The target was arsenate reductase: MEIWHNPRCSKSRAAKKALDDSGAEYTERRYLDAPPTAAELTEVLGKLGAEPWDITRTAEPVAKELGLADLPRDAANRERWIGLLADNPVLIQRPILVDGQTAVVGRDEEALRRIV

The starting nanobody, numbered sequentially along its chain, was: EVQVVESGGGLVQPGGSLRLSCAASGFTDSSAIIDIAWYRQAPGNQHERVAIIMENGFPIYPDSVKGRFTISRDNAKNTGYLQMNSLKSEDTAVYYCARILIRRATGELNRYWGQGTQVTVSS

In silico complex, binder last:
């Protein structure tokens, strides 16, 4: 299992604590220091069953500066959205928990139960 | 010292074209992402972004210029370009180039502005 962790995020800390309490073996990925590639994001989005805009933190100053409101949320622009997340990892919603072919955004108790 | 210099503004008739250039120097932070954006401001209006191109070459345009303006960059020359076609009187403004440094780990933004170049579309 892998957790994409931001130690400054309370939801990310809570998910890590849940993994520790369960005794799960996992790898911690500091994705802000080691950003995912576009290919890794594409794979993880498939496991999440999500589109890139579903995991984009649009309230970030970077999102406004880049003009993400002007980028359509459709199949024609999906690759562009994925590239934006790869280049701007602060835009990625966290934490992401990956276990084999399953992934979740571990921001609530229900999400964590699906994977922990 | 970071320097950003625009050029290519001028007077053009409606339906005409102009190409703006944005040269920069003095960036030393190799861990930052440097995006290039063009903004414009007409008298009495707030500034608006008319194009942004990311370091990887992906451009984003608002509807007001989509299909008429093309942003590009030449990273070897540290220069960005704005090709403006099918110009309209409403495109009359001072155009500013900005270099936007984004620190990957924090998302911190720094903007470095040029002094602007006037574009006037008039018959």
């Amino acid at each position: 299992m892998e957790i994409w962790h931001n130690p400054r995020c309370s939801k990310s800390r809570a998910a890590k604590k849940a993994l520790d309490d369960s005794g799960a073996e996992y790898t911690e990925r500091r994705y802000l220091d080691a950003p995912p590639t576009a290919a890794e994001l594409t794979e993880v989005l498939g496991k999440l069953g999500a589109e890139p805009w579903d995991i984009t933190r649009t309230a970030e100053p970077v999102a406004k500066e880049l003009g993400l409101a002007d980028l359509p949320r459709d199949a024609a622009n999906r690759e562009r959205w994925i590239g934006l997340l790869a280049d701007n990892p602060v835009l990625i919603q966290r934490p992401i928990l990956v276990d084999g072919q399953t992934a979740v955004v571990g921001r609530d108790e229900e999400a964590l139960r699906r994977i922990v | 010292e970071v320097q950003v210099v625009e050029s290519g503004g001028g007077l053009v008739q409606p339906g005409g074209s102009l190409r703006l250039s944005c040269a920069a120097s003095g960036f030393t932070d190799s861990s930052a992402i440097i995006d290039i954006a063009w903004y414009r401001q007409a008298p009495g209006n707030q500034h608006e972004r008319v194009a942004i191109i990311m370091e990887n070459g992906f451009p984003i345009y608002p509807d007001s210029v989509k299909g008429r303006f093309t942003i590009s960059r030449d990273n070897a020359k540290n220069t960005g370009y704005l090709q403006m076609n099918s110009l309209k009187s409403e495109d009359t403004a001072v155009y500013y180039c900005a270099r936007i440094l984004i620190r990957r780990a924090t998302g911190e933004l720094n903007r470095y502005w040029g002094q602007g170049t006037q574009v006037t579309v008039s018959s």

All structures were predicted, and every statement about binding rests on their computed interfaces rather than on measurement.

## Trial 1: I100Y

The first mutation placed tyrosine at I100 in the binder's CDR3, where isoleucine rested against target E65. Prediction placed I100Y far below the incumbent, at this point the starting design. No reliable bound pose emerged, so crowding by the larger ring was only a possible explanation.

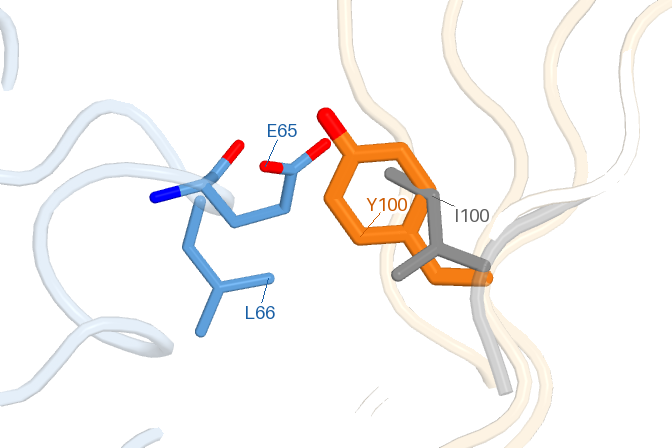
I100Y overlaid on the earlier pose, with the old side chain gray, the new one orange, and target E65 and L66 blue. Dashes in these pictures mark polar contacts in a single prediction; the discussion ignores those that don't recur across predictions.

## Trial 2: R111V

Binder R111, also in CDR3, lay against target E65 and formed a salt bridge with it. In the model, R111V looked like a large step backward. The variant could not be placed with confidence, plausibly because a short, neutral valine cannot pair with glutamate.

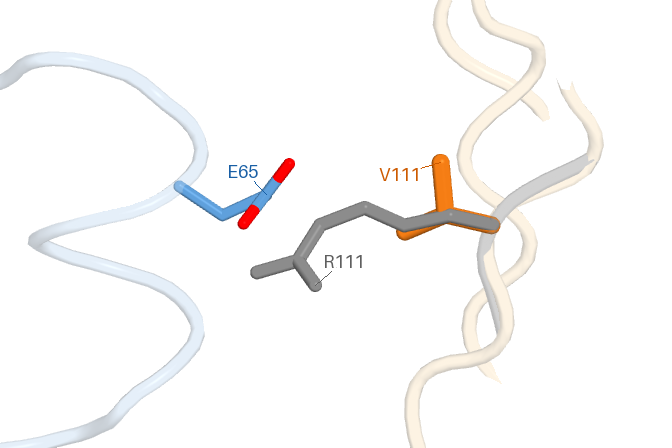
R111V overlaid on the earlier pose beside target E65.

## Trial 3: I52L

Framework residue I52, which contacted target L66, was changed to leucine. This binder was predicted to bind much more weakly than the incumbent, and its pose was uncertain. Since the two side chains share size and hydrophobicity, the position of the branch probably mattered.

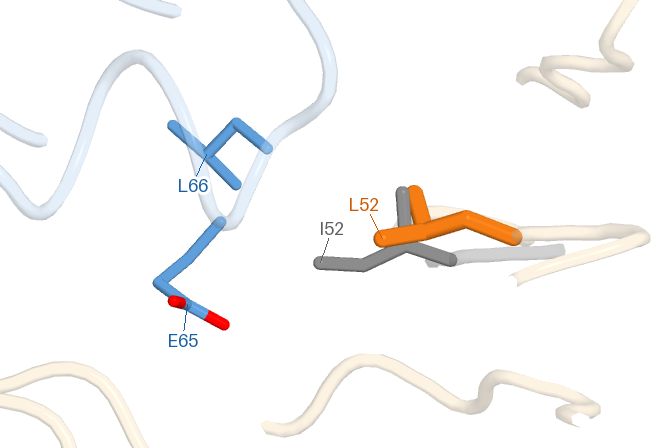
I52L with target E65 and L66.

## Trial 4: R104Y

R104 in CDR3 only grazed target P35, A86, D87, P89 and V90. In this binder, R104Y sharply reduced predicted binding. Modelling gave no dependable complex, and the arginine's faint contacts did not explain so large a loss.

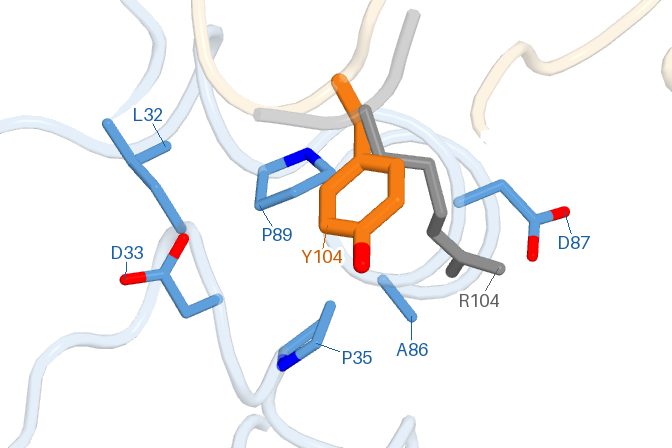
R104Y with target L32, D33, P35, A86, D87 and P89.

## Trial 5: R111K

Lysine next replaced binder R111, the salt-bridge partner of target E65. The calculation ranked R111K above the incumbent, and it was carried forward. Lysine preserved both the packing and the salt bridge, although binder I100 lost its contact with E65. A slimmer cation may have fitted better, but the contacts showed no clear cause.

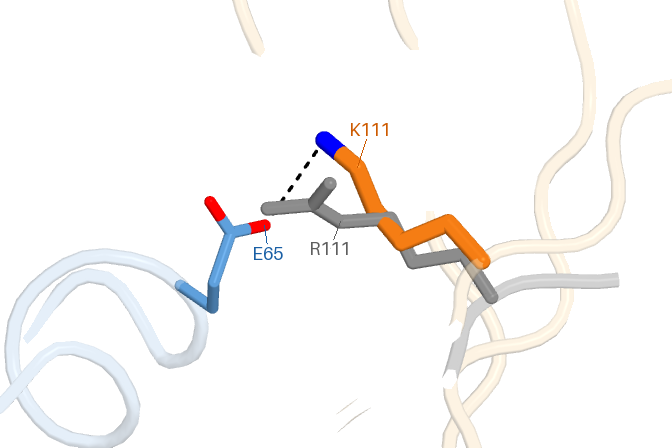
R111K beside target E65.

## Trial 6: R104S

In the new incumbent, binder R104 lay against target D87 and P89 and formed a salt bridge with D87. The R104S mutant appeared about equal in prediction and was not retained. Serine merely brushed target D87, N88 and P89, suggesting that this salt bridge contributed little overall.

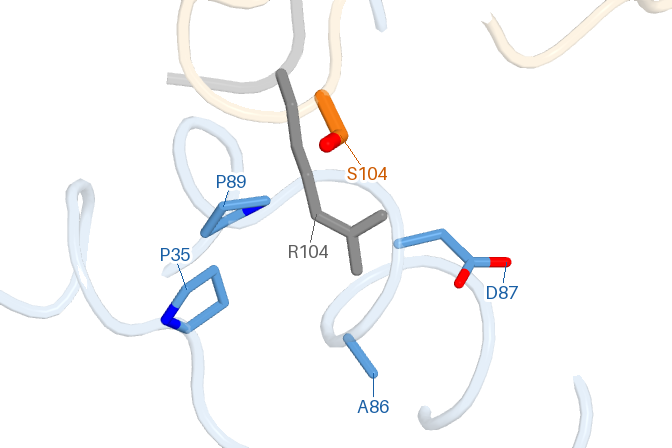
R104S with target P35, A86, D87 and P89.

## Trial 7: L109I

CDR3 residue L109, which covered the target's helical residues P61, V62 and E65, was changed to isoleucine. This variant was expected to bind more strongly and became the incumbent. I109 kept the same partners, while binder I100 regained target E65 and binder R104 stopped packing against target D87. The β-branched side chain may have settled the loop more favorably against the helix.

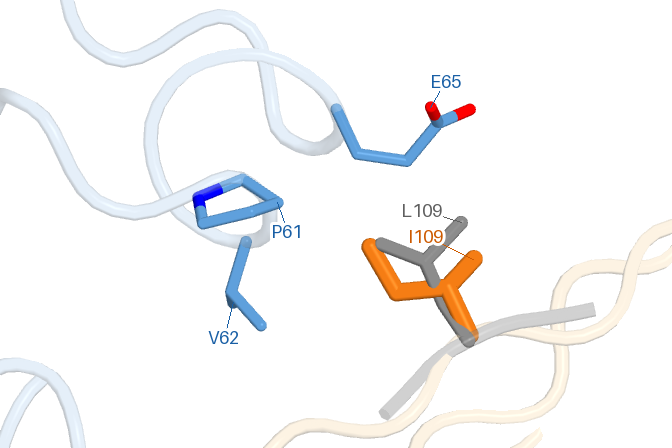
L109I with target P61, V62 and E65.

## Trial 8: F58E

Framework residue F58 rested on target L71 and R80. Introducing F58E greatly weakened modelled binding and left no convincing pose. Although glutamate could in principle pair with R80, this surface seemed to need the ring's broad, nonpolar face.

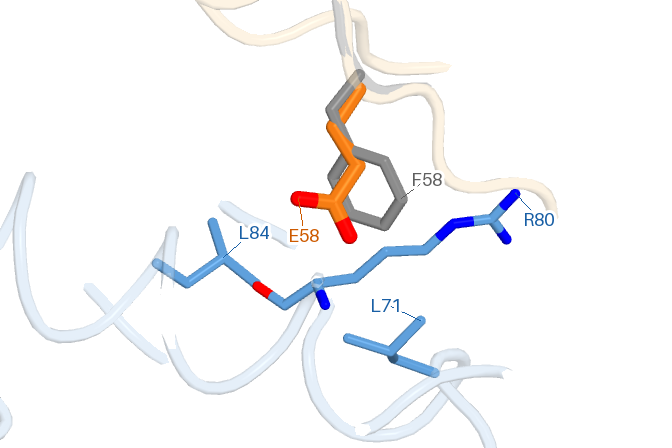
F58E overlaid on the earlier pose with target L71, R80 and L84.

## Trial 9: I60M

Methionine replaced framework I60, which contacted target D70. Prediction put I60M far below the incumbent. Methionine reached target L66 and L71 instead, while binder R49 lost its hydrogen bond to the target K64 backbone and its salt bridge with D70. Binder I102 also left L66, suggesting that the longer side chain disturbed the wider interface.

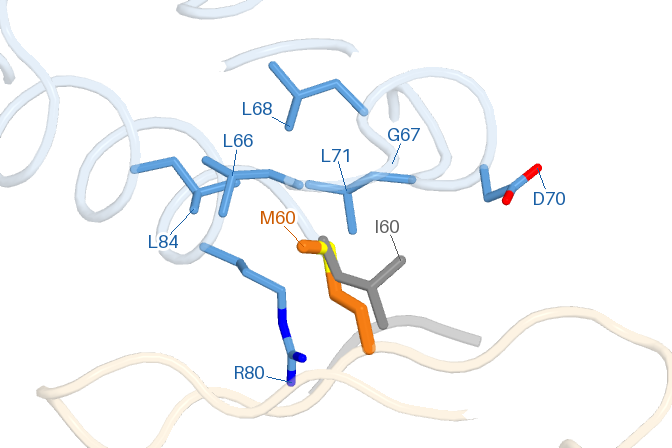
I60M with target L66, G67, L68, D70, L71, R80 and L84.

## Trial 10: D35P

D35 in CDR1 made only marginal contact with target L66. The D35P mutant looked like an improvement in the model and joined R111K+L109I in the incumbent. Proline packed against L66, probably offering the leucine a better neighbor than a carboxylate, which is costly to bury.

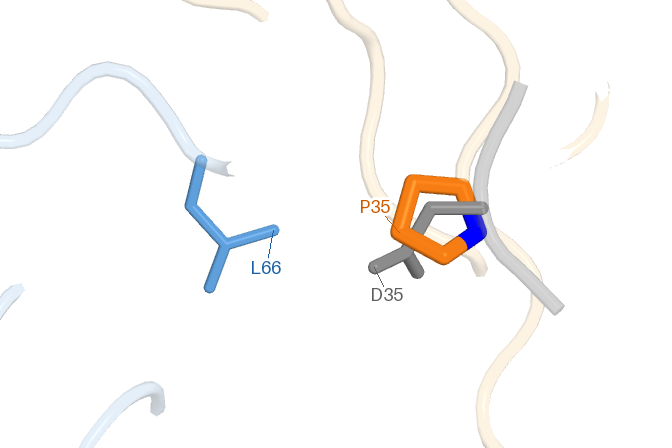
D35P beside target L66.

## Trial 11: G107V

Valine was introduced at CDR3 residue G107, which skimmed target V62 and V90. The resulting binder was predicted to bind more weakly than the incumbent. Valine settled against V90, but target E65 lost its hydrogen bond from binder Y39 and its contact with binder I100. Accommodating the added bulk may have shifted the binder.

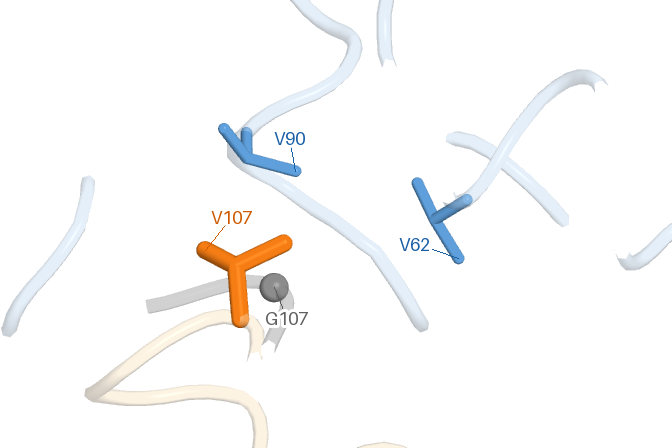
G107V with target V62 and V90.

## Trial 12: I33Y

CDR1 residue I33 leaned on target D87. I33Y left computed binding essentially unchanged and was not adopted. Tyrosine contacted target D87 and N88, and binder R104 gained a hydrogen bond to the D87 backbone, but these additions apparently brought no net benefit.

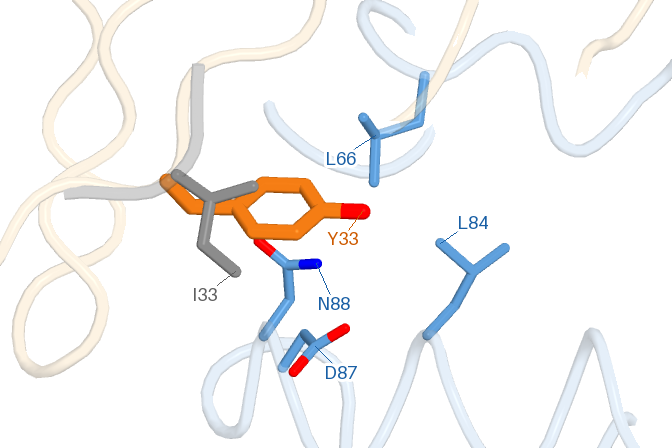
I33Y with target L66, L84, D87 and N88.

## Trial 13: I33K

Binder I33, still against target D87, was then changed to lysine. The calculation placed I33K level with the incumbent, which remained. Lysine found no stable partner despite the nearby acid, while binder R104 gained contact with target P35. Together with the tyrosine result, this suggested that binder position 33 carried little of the interface.

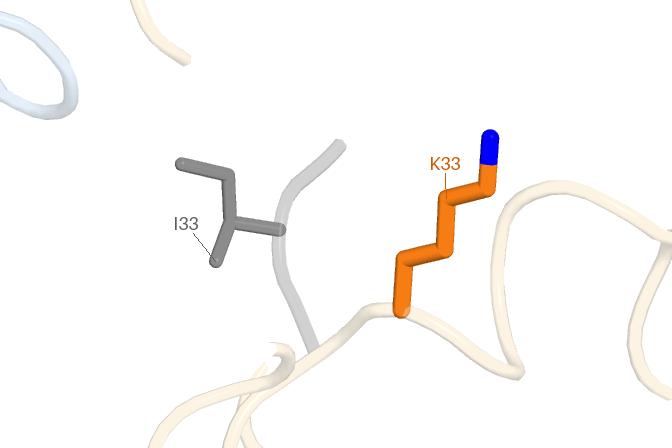
I33K with the old binder overlaid on the new pose and no target residue near enough to draw.

## Trial 14: G107E

Glutamate replaced binder G107, which lightly touched target V62 and V90. In prediction, G107E appeared to be a setback. The glutamate packed against V90 but approached the like charge of target E60, and binder I33 and I100 lost their contacts with target D87 and E65, respectively. Repulsion may have contributed, although the similar result with valine pointed to bulk as the shared problem.

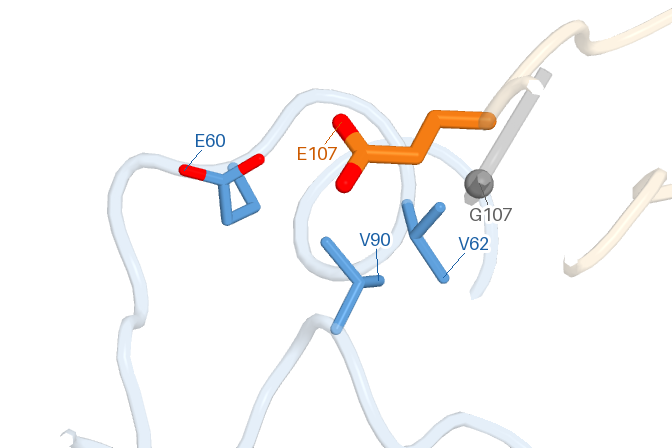
G107E with target E60, V62 and V90.

## Trial 15: S31D

S31 in CDR1, which had no persistent target contact, was changed to aspartate. This variant was expected to bind about as strongly as the incumbent and was set aside. Aspartate likewise found no partner, so the position probably lay outside the interface.

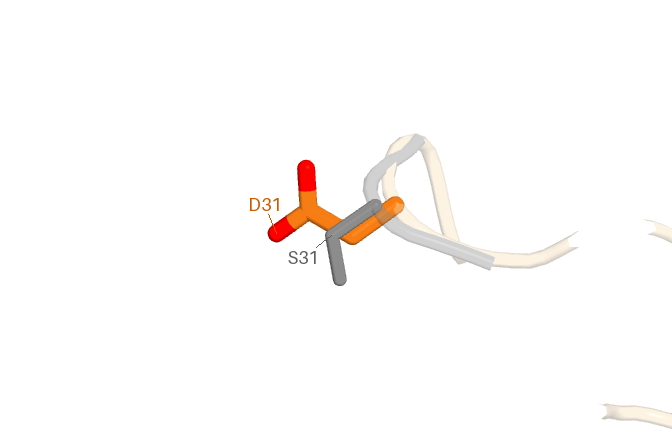
S31D, with no target residue near enough to draw.

## Trial 16: I60Q

Framework I60 now lay against both D70 and L71 of the target. In this background, I60Q severely reduced predicted binding. Glutamine formed a hydrogen bond to the target G67 backbone, but binder R49 lost its bond to target K64. Binder I52 and K111 also stopped packing against target L66 and E65, respectively. As with methionine, a longer, more flexible side chain seemed to unsettle neighboring contacts.

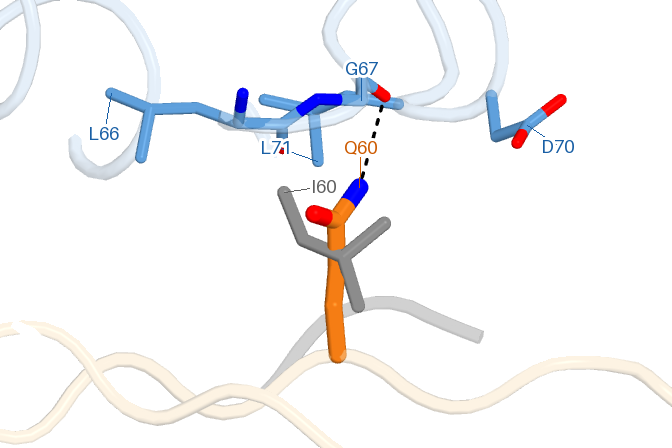
I60Q with target L66, G67, D70 and L71.

## Trial 17: I100Y

Tyrosine again replaced binder I100, which contacted target E65, this time in the R111K+L109I+D35P background. Modelling ranked I100Y below the incumbent, and it was not kept. Tyrosine packed against E65 and added a hydrogen bond to it, so the contacts did not explain the decline. The losses in both backgrounds suggested that the smaller aliphatic residue fitted better.

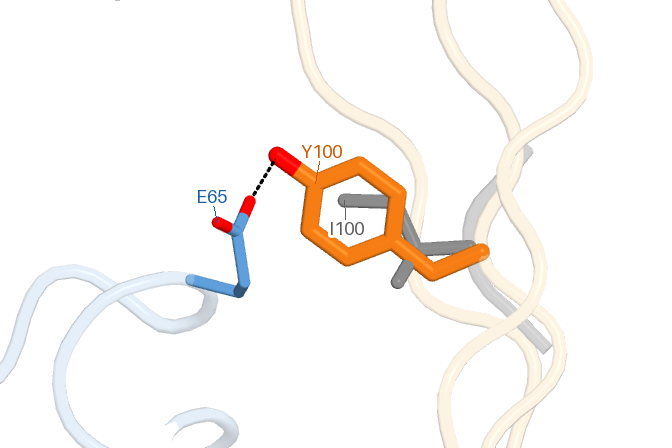
I100Y beside target E65.

## The resulting design and the target's preferences

The best design was D35P+L109I+R111K, which ranked far above the start and had a confidently predicted interface. Its sequence was: EVQVVESGGGLVQPGGSLRLSCAASGFTDSSAIIPIAWYRQAPGNQHERVAIIMENGFPIYPDSVKGRFTISRDNAKNTGYLQMNSLKSEDTAVYYCARILIRRATGEINKYWGQGTQVTVSS

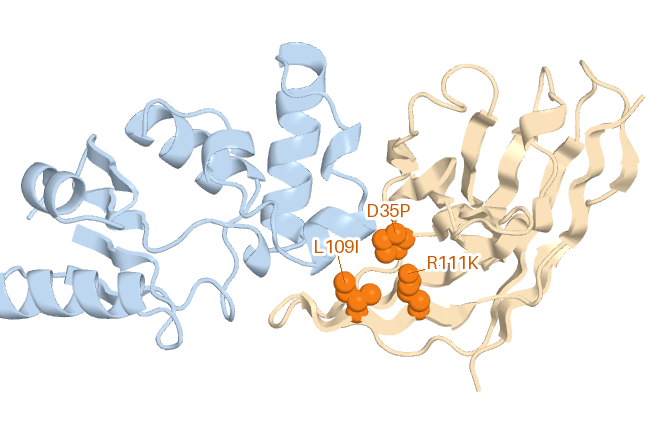
The whole final complex, with the target pale blue, the binder pale orange, and side chains that differ from the start as orange spheres.

The predictions favored a binder built around target E65 and L66. E65 received a hydrogen bond from binder Y39, packing from I100 and I109, and a salt bridge from position 111, where lysine outranked arginine. L66 was met by nonpolar binder residues P35, I52, M54 and I102. Alongside these, the binder's aromatic F58 covered target L71, R80 and L84, while its I60 lay against target D70 and L71. Binder R49, never varied, engaged the target backbone at K64 and E65 and paired with D70.

Shape appeared to matter as much as hydrophobicity, since isoleucine was preferred to every alternative tried at binder positions 52, 60, 100 and 109. The models disfavored valine in place of the cation at 111, glutamate at 58, tyrosine at 100 or 104, and added bulk at G107. They tolerated the mutations at 31 and 33, and serine at 104, without benefit. Above all, they favored preserving the contacts around target E65 and L66 over adding new ones at the margins.